The target was small ribosomal subunit protein uS5 from Planctomycetota.

Target sequence: MSNARNKRNNKNEEQGLEAGLLDRVVKIKRCAAVVKGGRRFSFAAMVVVGNGSGQVGWGYGKANEVPPSVQKAQKQASRSMIHVPLVEGSIPHQVWGRYGAARVVLIPAGAGTGIIAGQAVRAVCEACGIHDILTKSYGTNNPVTLVKATLDAMSKLRTREQIAALRGLNPDDLIEA

Starting binder sequence: SELERLERLEDRYWSKAFAAYDRAQRLKDRGASEERQERAMDRADRYWDIAVALDERVEELRQ

A model of the two together, with the target as the first chain:
Amino acid sequence: MSNARNKRNNKNEEQGLEAGLLDRVVKIKRCAAVVKGGRRFSFAAMVVVGNGSGQVGWGYGKANEVPPSVQKAQKQASRSMIHVPLVEGSIPHQVWGRYGAARVVLIPAGAGTGIIAGQAVRAVCEACGIHDILTKSYGTNNPVTLVKATLDAMSKLRTREQIAALRGLNPDDLIEA
Amino acid sequence: SELERLERLEDRYWSKAFAAYDRAQRLKDRGASEERQERAMDRADRYWDIAVALDERVEELRQ
Repeated sequence: MSNARNKRNNKNEEQGLEAGLLDRVVKIKRCAAVVKGGRRFSFAAMVVVGNGSGQVGWGYGKANEVPPSVQKAQKQASRSMIHVPLVEGSIPHQVWGRYGAARVVLIPAGAGTGIIAGQAVRAVCEACGIHDILTKSYGTNNPVTLVKATLDAMSKLRTREQIAALRGLNPDDLIEA
Repeated sequence: SELERLERLEDRYWSKAFAAYDRAQRLKDRGASEERQERAMDRADRYWDIAVALDERVEELRQ
């Protein structure tokens, strides 16, 4: 009885999330602890949060310690998730996204390919539940902007059913194997 | 357009914020005065707060 409760409590504290959500810390910046006016902002955190099954968002936070900064970031991310259609561990089709100066392309890949991405884009893919994808990013190294460009790309993904609905067709009429 | 302009401005301030935090860390690592370290952190925090405000404005316009 007490062992099971302790294990669940430890997992929740370590993750800093509600049960069933995953986080991927994209960046933690450790800064000087002394600030004017008595404030102490020692850490700036950026995280991506997802359910591993097509829901994903990002958030930011700052605090004078790492756990509070991550917790603030996780809370913000949970309020701004998008839905991402997944196909057999990948995405339905190739898509481009942009934000600010960042441009990102996401390319479907077959089982066993893995996630080919830099740290920021990889975090989004992992939290989303993607296992196989090819990506390329351009323009900026800013992780916030790269995450937003990736989420912009993912927001443009459409399933066969969605494509058929947009064109007024039965999904079975689009593509046959 | 106004949304695209704000998105680029937000990107610029995120870039400024992260670079300023990196600069503050380098000042600490090199043993710079506490006054210089504090000023560097204040600048980084200002850029961060501006970037957050821009993020909120951009999200409002996208709705």

All structures and outcomes described here are computed predictions, and none has been checked by experiment.

## Candidate 1: F18->I + R62->K

Binder F18 rested against target K29 and V144, while binder R62 only grazed target Y99. With these substitutions, the binder was predicted to bind less avidly, so the starting sequence was kept. No reliable pose emerged, but the smaller isoleucine may have covered less of the nonpolar surface.

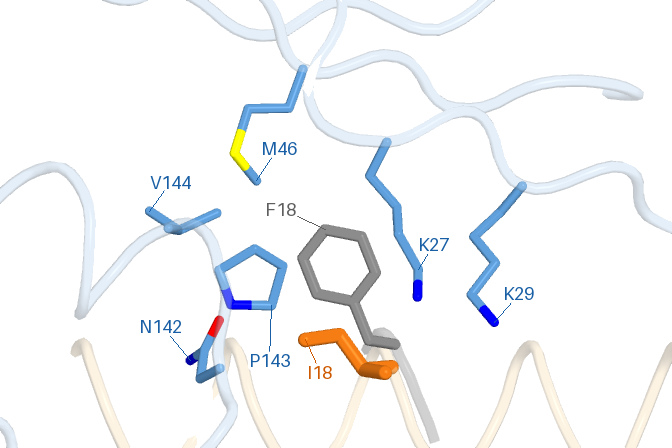
F18->I, overlaid on the earlier pose near target K29 and V144, with the old side chain gray, the new one orange and target residues blue. Here and below, any dashes link polar atoms that lie close in one sampled model; the text follows the consensus of the predictions, so the two can differ.

## Candidate 2: R8->I + D55->F

Binder R8 lay against target G100, and D55 made a hydrogen bond to target Y60 and a salt bridge to K148. Once both substitutions were in, predicted affinity was lower, and they were dropped. The pose was uncertain, though phenylalanine could supply neither of the aspartate's polar interactions.

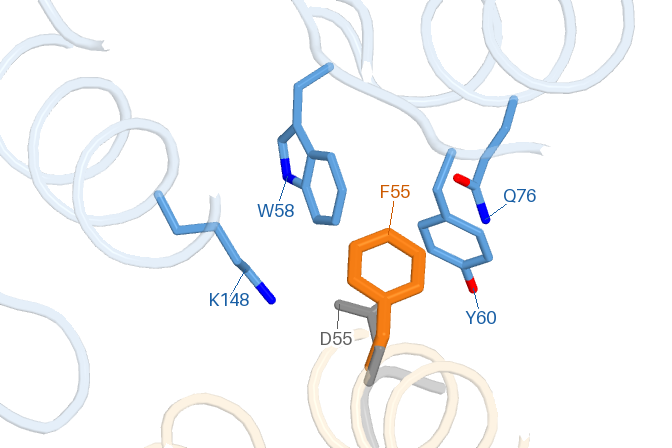
D55->F near target Y60 and K148.

## Candidate 3: E7->R + E10->I

Both glutamates touched target Y99, and E10 also hydrogen-bonded to it and paired with target K148. Modelled binding strength seemed far lower than for the best design so far, which stood. There was no dependable pose. Removing two negative charges and adding a positive one may have been unfavorable against this basic target.

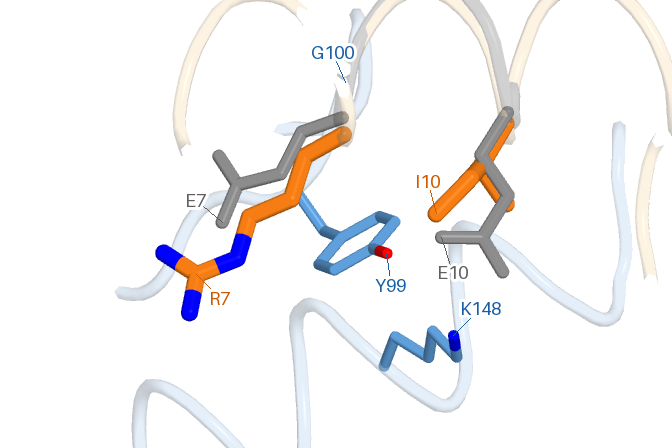
E7->R + E10->I, overlaid on the earlier pose near target Y99 and K148.

## Candidate 4: D45->N + R62->L

Binder D45 formed a salt bridge with target K62, and binder R62 brushed target Y99. According to the structural model, the pair decreased binding, and it was discarded. Without a trustworthy pose, the loss could not be assigned to either substitution.

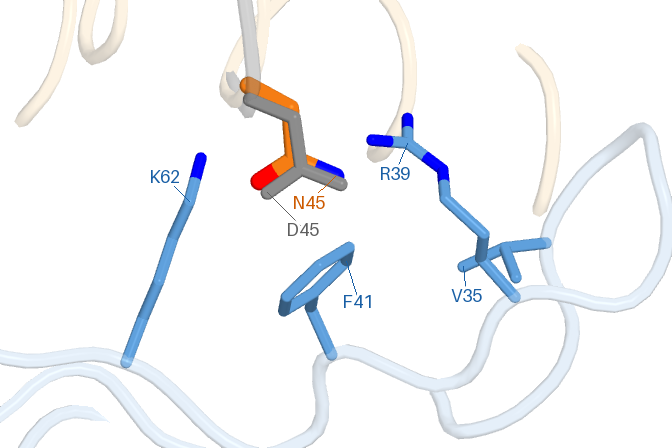
D45->N, overlaid on the earlier pose near target R39 and K62.

## Candidate 5: Y21->R + D45->E

Binder Y21 sat against target C31 and A44, and D45 paired with target K62. This candidate was predicted to bind more loosely and was set aside. It could not be placed with confidence, leaving open whether the arginine, the longer acid or their combination was responsible.

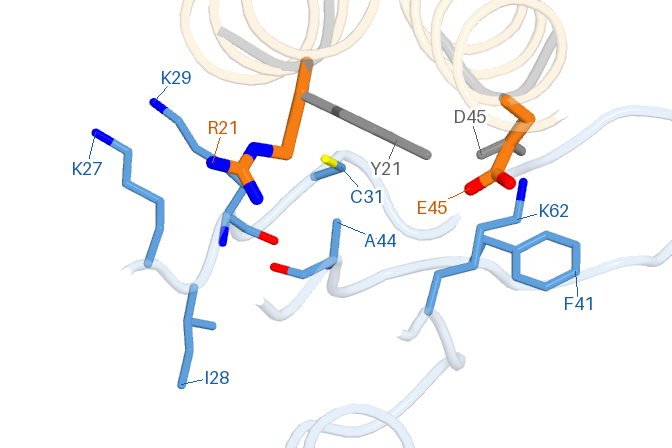
Y21->R + D45->E, overlaid on the earlier pose near target C31, A44 and K62.

## Candidate 6: M41->L + E59->N

Binder M41 contacted target C31 and A32, while E59 scarcely reached target K148. With this pair, the binder was expected to bind more avidly, and it became the best design so far.

L41 nestled against target C31, R40 and S42, and N59 made no lasting contact. Binder D42 and D45 gained salt bridges to target R40, and D11 gained contact with T140. The compact, branched leucine may have let the second helix settle more favorably against the target's strands.

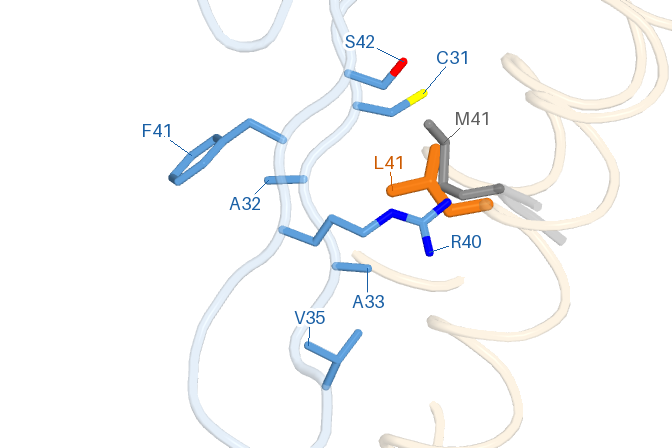
M41->L near target C31, R40 and S42.

## Candidate 7: F18->N + L41->Q

Binder F18 touched target K29, M46, P143 and V144, and L41 touched C31, R40 and S42. Once both became amides, computed affinity was lower, so neither substitution was kept. No convincing pose was found. Polar groups were probably poor replacements at two sites of hydrophobic packing.

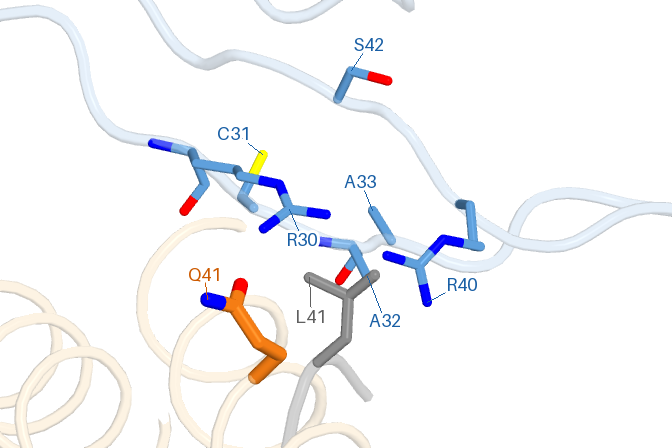
L41->Q near target C31, R40 and S42.

## Candidate 8: D11->N + K28->E

Binder D11 hydrogen-bonded to target T140, N142 and T145, and K28 leaned on target A32. Predicted binding strength seemed about level with the best design so far, which was retained.

N11 held on to target N142 and T145 but lost T140. E28 gained a salt bridge to target R39 and a hydrogen bond to the A32 backbone. These effects may have cancelled, or both may have been small.

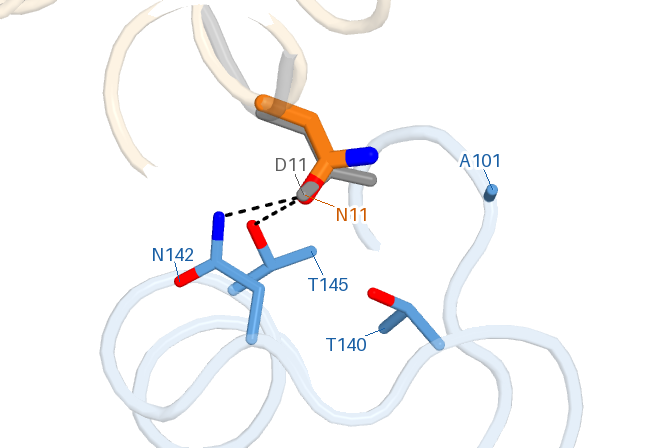
D11->N near target T140, N142 and T145.

## Candidate 9: D11->R + S15->A

Binder D11 bonded to target T140, N142 and T145, with S15 at the fringe of the same site. According to the model, the substitutions greatly decreased binding, and both were rejected. The pose was unreliable. A long cation probably fitted badly where a short acid had accepted hydrogen bonds, and losing the serine hydroxyl may have added to the cost.

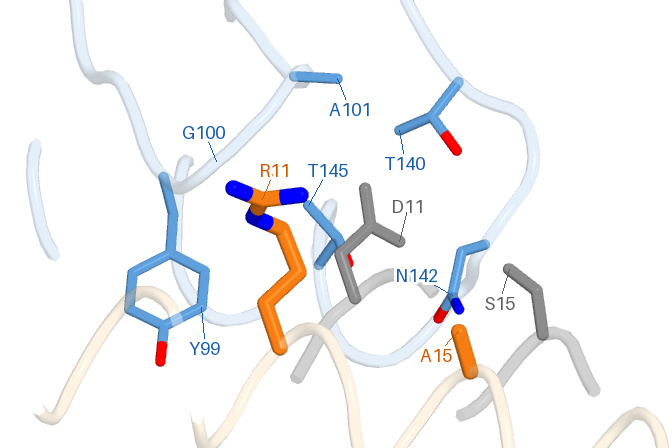
D11->R + S15->A near target T140, N142 and T145.

## Candidate 10: D42->N + D45->N

Both aspartates formed salt bridges with target R40, and D45 also bonded to target K62 and S42. This candidate was predicted to bind more tightly and became the best design so far.

N45 hydrogen-bonded to target K62 and the C31 backbone, while N42 had no stable partner and L41 lost touch with target R40. The contacts did not readily explain the gain, although an amide can donate hydrogen bonds and costs less to bury than a carboxylate. D45->N had fared differently in candidate 4, so its context evidently mattered.

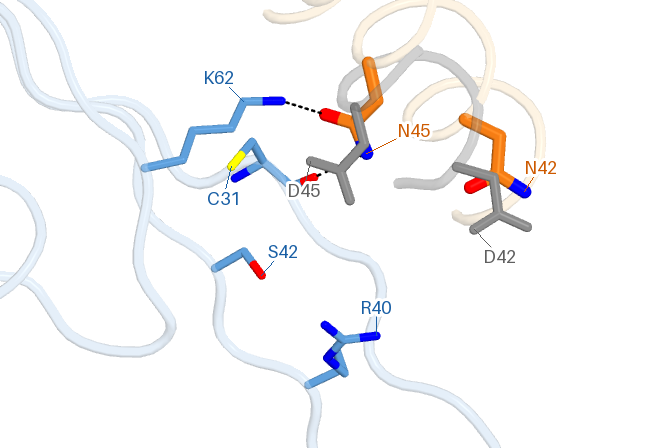
D42->N + D45->N near target C31, R40 and K62.

## Candidate 11: D11->E + L41->F

Binder D11 hydrogen-bonded to target T140, N142, T145 and the A101 backbone, while L41 lay on target C31, A32 and A33. With these larger side chains, the binder was predicted to bind less avidly, and they were not adopted.

E11 kept the bonds to target A101 and T140 but lost those to N142 and T145. F41 additionally reached target R30. One extra methylene at position 11 may have disturbed the network more than added packing could repay.

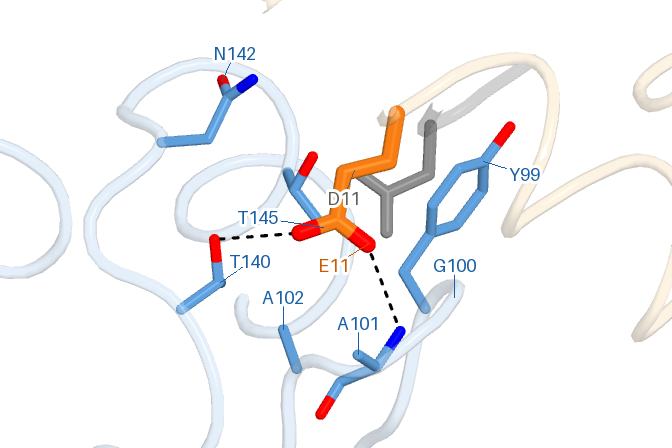
D11->E near target A101, T140, N142 and T145.

## Candidate 12: K28->F + N59->E

Binder K28 lay against the similarly charged target R30, and N59 had no persistent contact. Once the pair was introduced, predicted affinity was higher, giving a new best design so far.

F28 spread across target A32, A33, V34 and R39, and binder Q37 gained contact with A33 and a hydrogen bond to the V34 backbone. The restored E59 had no regular partner. Exchanging charge repulsion for broad nonpolar contact was the likely benefit.

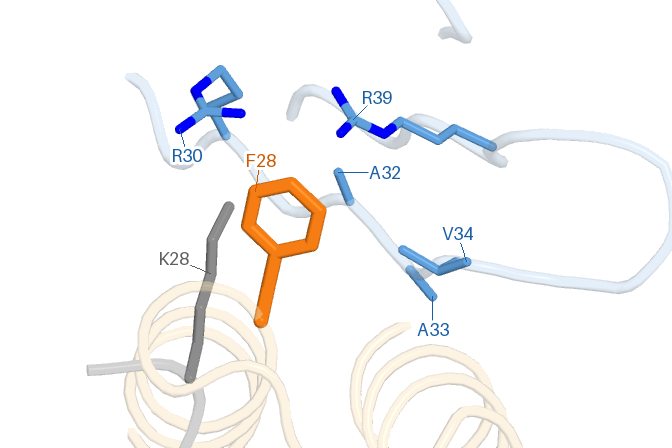
K28->F near target R30, A32, A33, V34 and R39.

## Candidate 13: S15->A + E34->W

Binder S15 hydrogen-bonded to target N142, and E34 touched target V34. Computed binding strength seemed far lower than for the best design so far, and the pair was dropped.

W34 extended over target V34, V35 and K36, but A15 hardly reached N142, and binder D11 lost its contacts with target G100 and A101. Both candidates carrying S15->A had fallen sharply, suggesting that the hydroxyl mattered, though it was never removed alone.

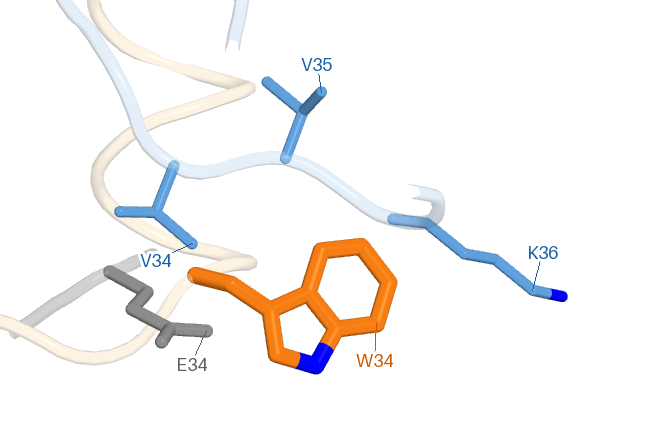
E34->W near target V34, V35 and K36.

## Candidate 14: D22->N + N45->F

Binder D22 formed a salt bridge with target K29, and N45 hydrogen-bonded to target S42. According to the model, the substitutions sharply decreased binding, so neither was carried forward.

N22 retained a hydrogen bond to target K29, F45 pressed against target S42 and K62, and binder F18 lost contact with M46. The missing charge pair, a bulky ring in a polar site, or both could have been responsible.

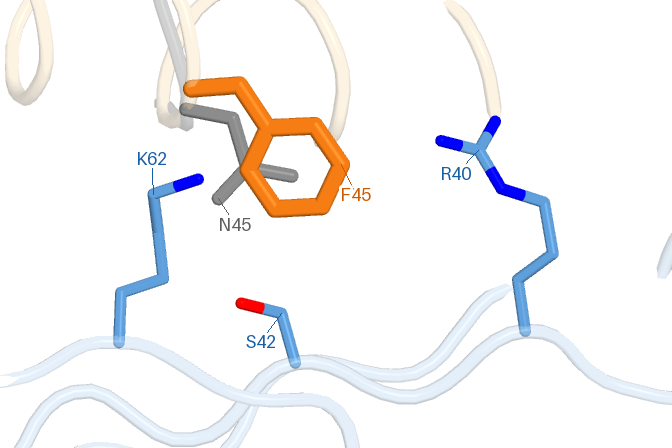
N45->F near target S42 and K62.

## Candidate 15: E10->I + V58->M

Binder E10 touched and hydrogen-bonded to target Y99, which V58 only skimmed. This candidate was predicted to bind about as tightly as the best design so far and did not replace it.

I10 still lay against target Y99, M58 remained peripheral, and binder E7 gained a hydrogen bond to the target G100 backbone. The polar bond from E10 thus appeared dispensable here, hinting that E7->R had contributed to the loss in candidate 3.

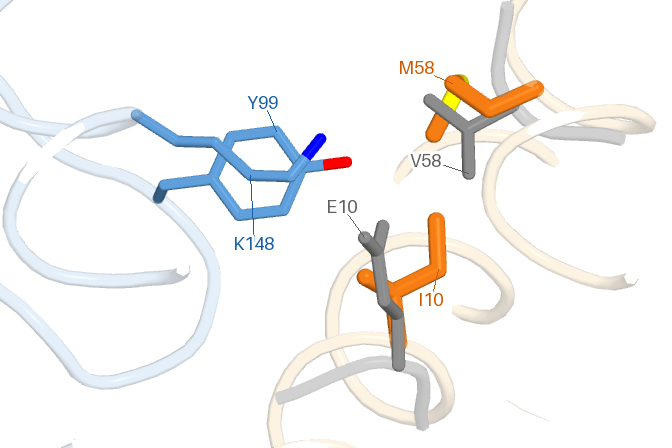
E10->I + V58->M near target Y99 and K148.

## Candidate 16: L41->K + R62->K

Binder L41 contacted target C31, A33 and R40, while R62 lightly touched target Y99. With two lysines in their place, the binder was expected to bind less avidly, and the substitutions were discarded.

Binder K62 stayed marginal. K41 kept target C31 and A33 but lost R40, as did binder E38 and N42. Repulsion between the new lysine and that arginine was a plausible cause.

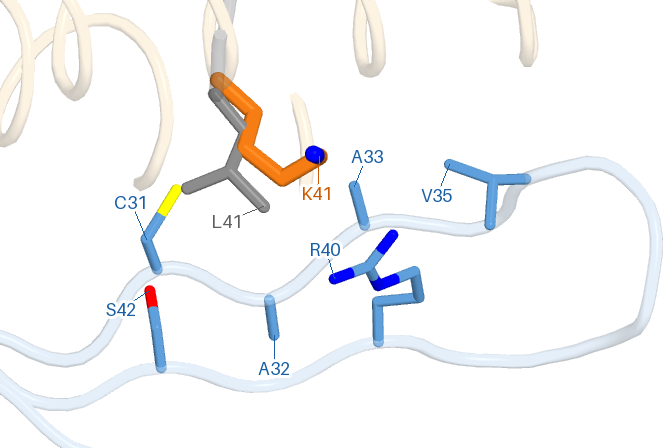
L41->K near target C31, A33 and R40.

## Candidate 17: W14->F + D55->Y

Binder W14 rested on target Y60 and V144, and D55 bonded to Y60 and K148. Once both were replaced, predicted affinity was much lower, and the best design so far stood. No credible pose resulted. As in candidate 2, an aromatic residue at position 55 could not form the salt bridge, and the smaller ring at position 14 may also have weakened packing.

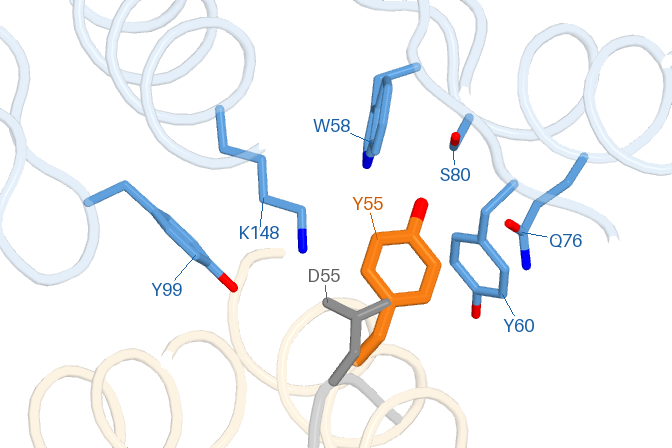
D55->Y near target Y60 and K148.

## Candidate 18: E4->I + Y21->R

Binder E4 paired with target R98, and Y21 lay against target K29, C31 and A44. Predicted binding strength seemed higher than for the best design so far, and both substitutions were kept.

I4 made no sustained contact. R21 packed against target C31 and S42 and hydrogen-bonded to the K29 backbone and to both the backbone and side chain of S42. These bonds may have driven the gain. Y21->R had accompanied a loss in candidate 5, so any benefit probably depended on its surroundings, perhaps on having a neutral residue at position 45.

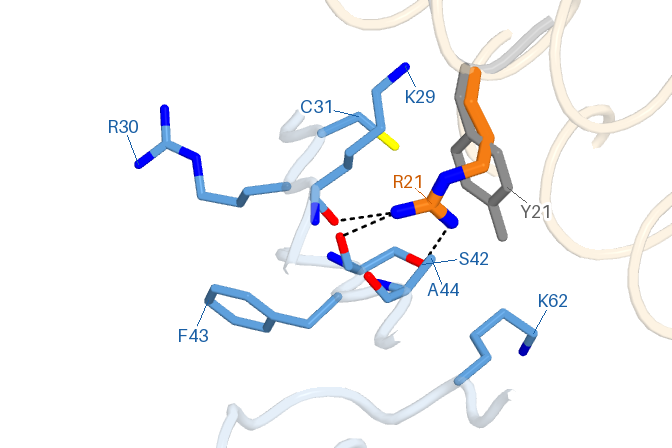
Y21->R near target K29, C31 and S42.

## What the predictions favored

Candidate 18 was the best design overall, with a confidently modelled interface and far stronger predicted binding than the start. It carried E4->I + Y21->R + K28->F + M41->L + D42->N + D45->N.

Final binder sequence: SELIRLERLEDRYWSKAFAARDRAQRLFDRGASEERQERALNRANRYWDIAVALDERVEELRQ

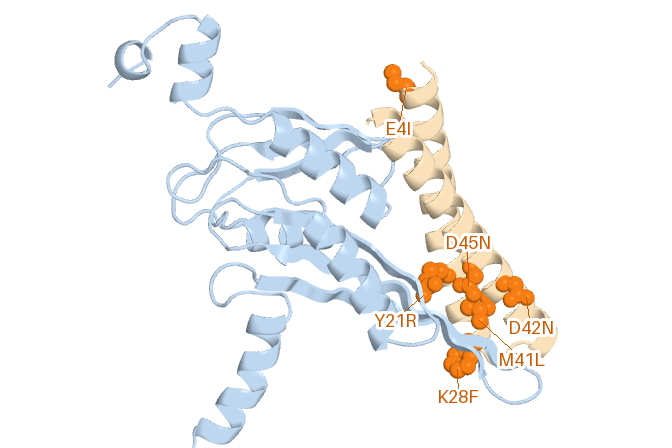
The final complex, with the target pale blue, the binder pale orange and side chains that differ from the start as orange spheres.

Because substitutions came in pairs, the preferences of single positions remained inferences. The predictions favored large aromatics at binder positions 14, 18 and 28, together with leucine at 41, covering the target surfaces around Y60, V144 and C31 to V34. W48 and V52, which were never varied, also packed against target Y60.

Among polar contacts, they favored short side chains at binder positions 11 and 15, facing target N142 and its neighbors: aspartate or possibly asparagine at 11, and serine at 15. Acids at 22 and 55 paired with target K29 and K148. Near target R40 and S42, however, asparagines at 42 and 45 were preferred to aspartates, and arginine at 21 suited that setting.

The changes to avoid, by these predictions, were longer side chains at binder position 11, alanine at 15, smaller residues at 18, polar or aromatic residues at 41, and aromatic rings at 45 or 55.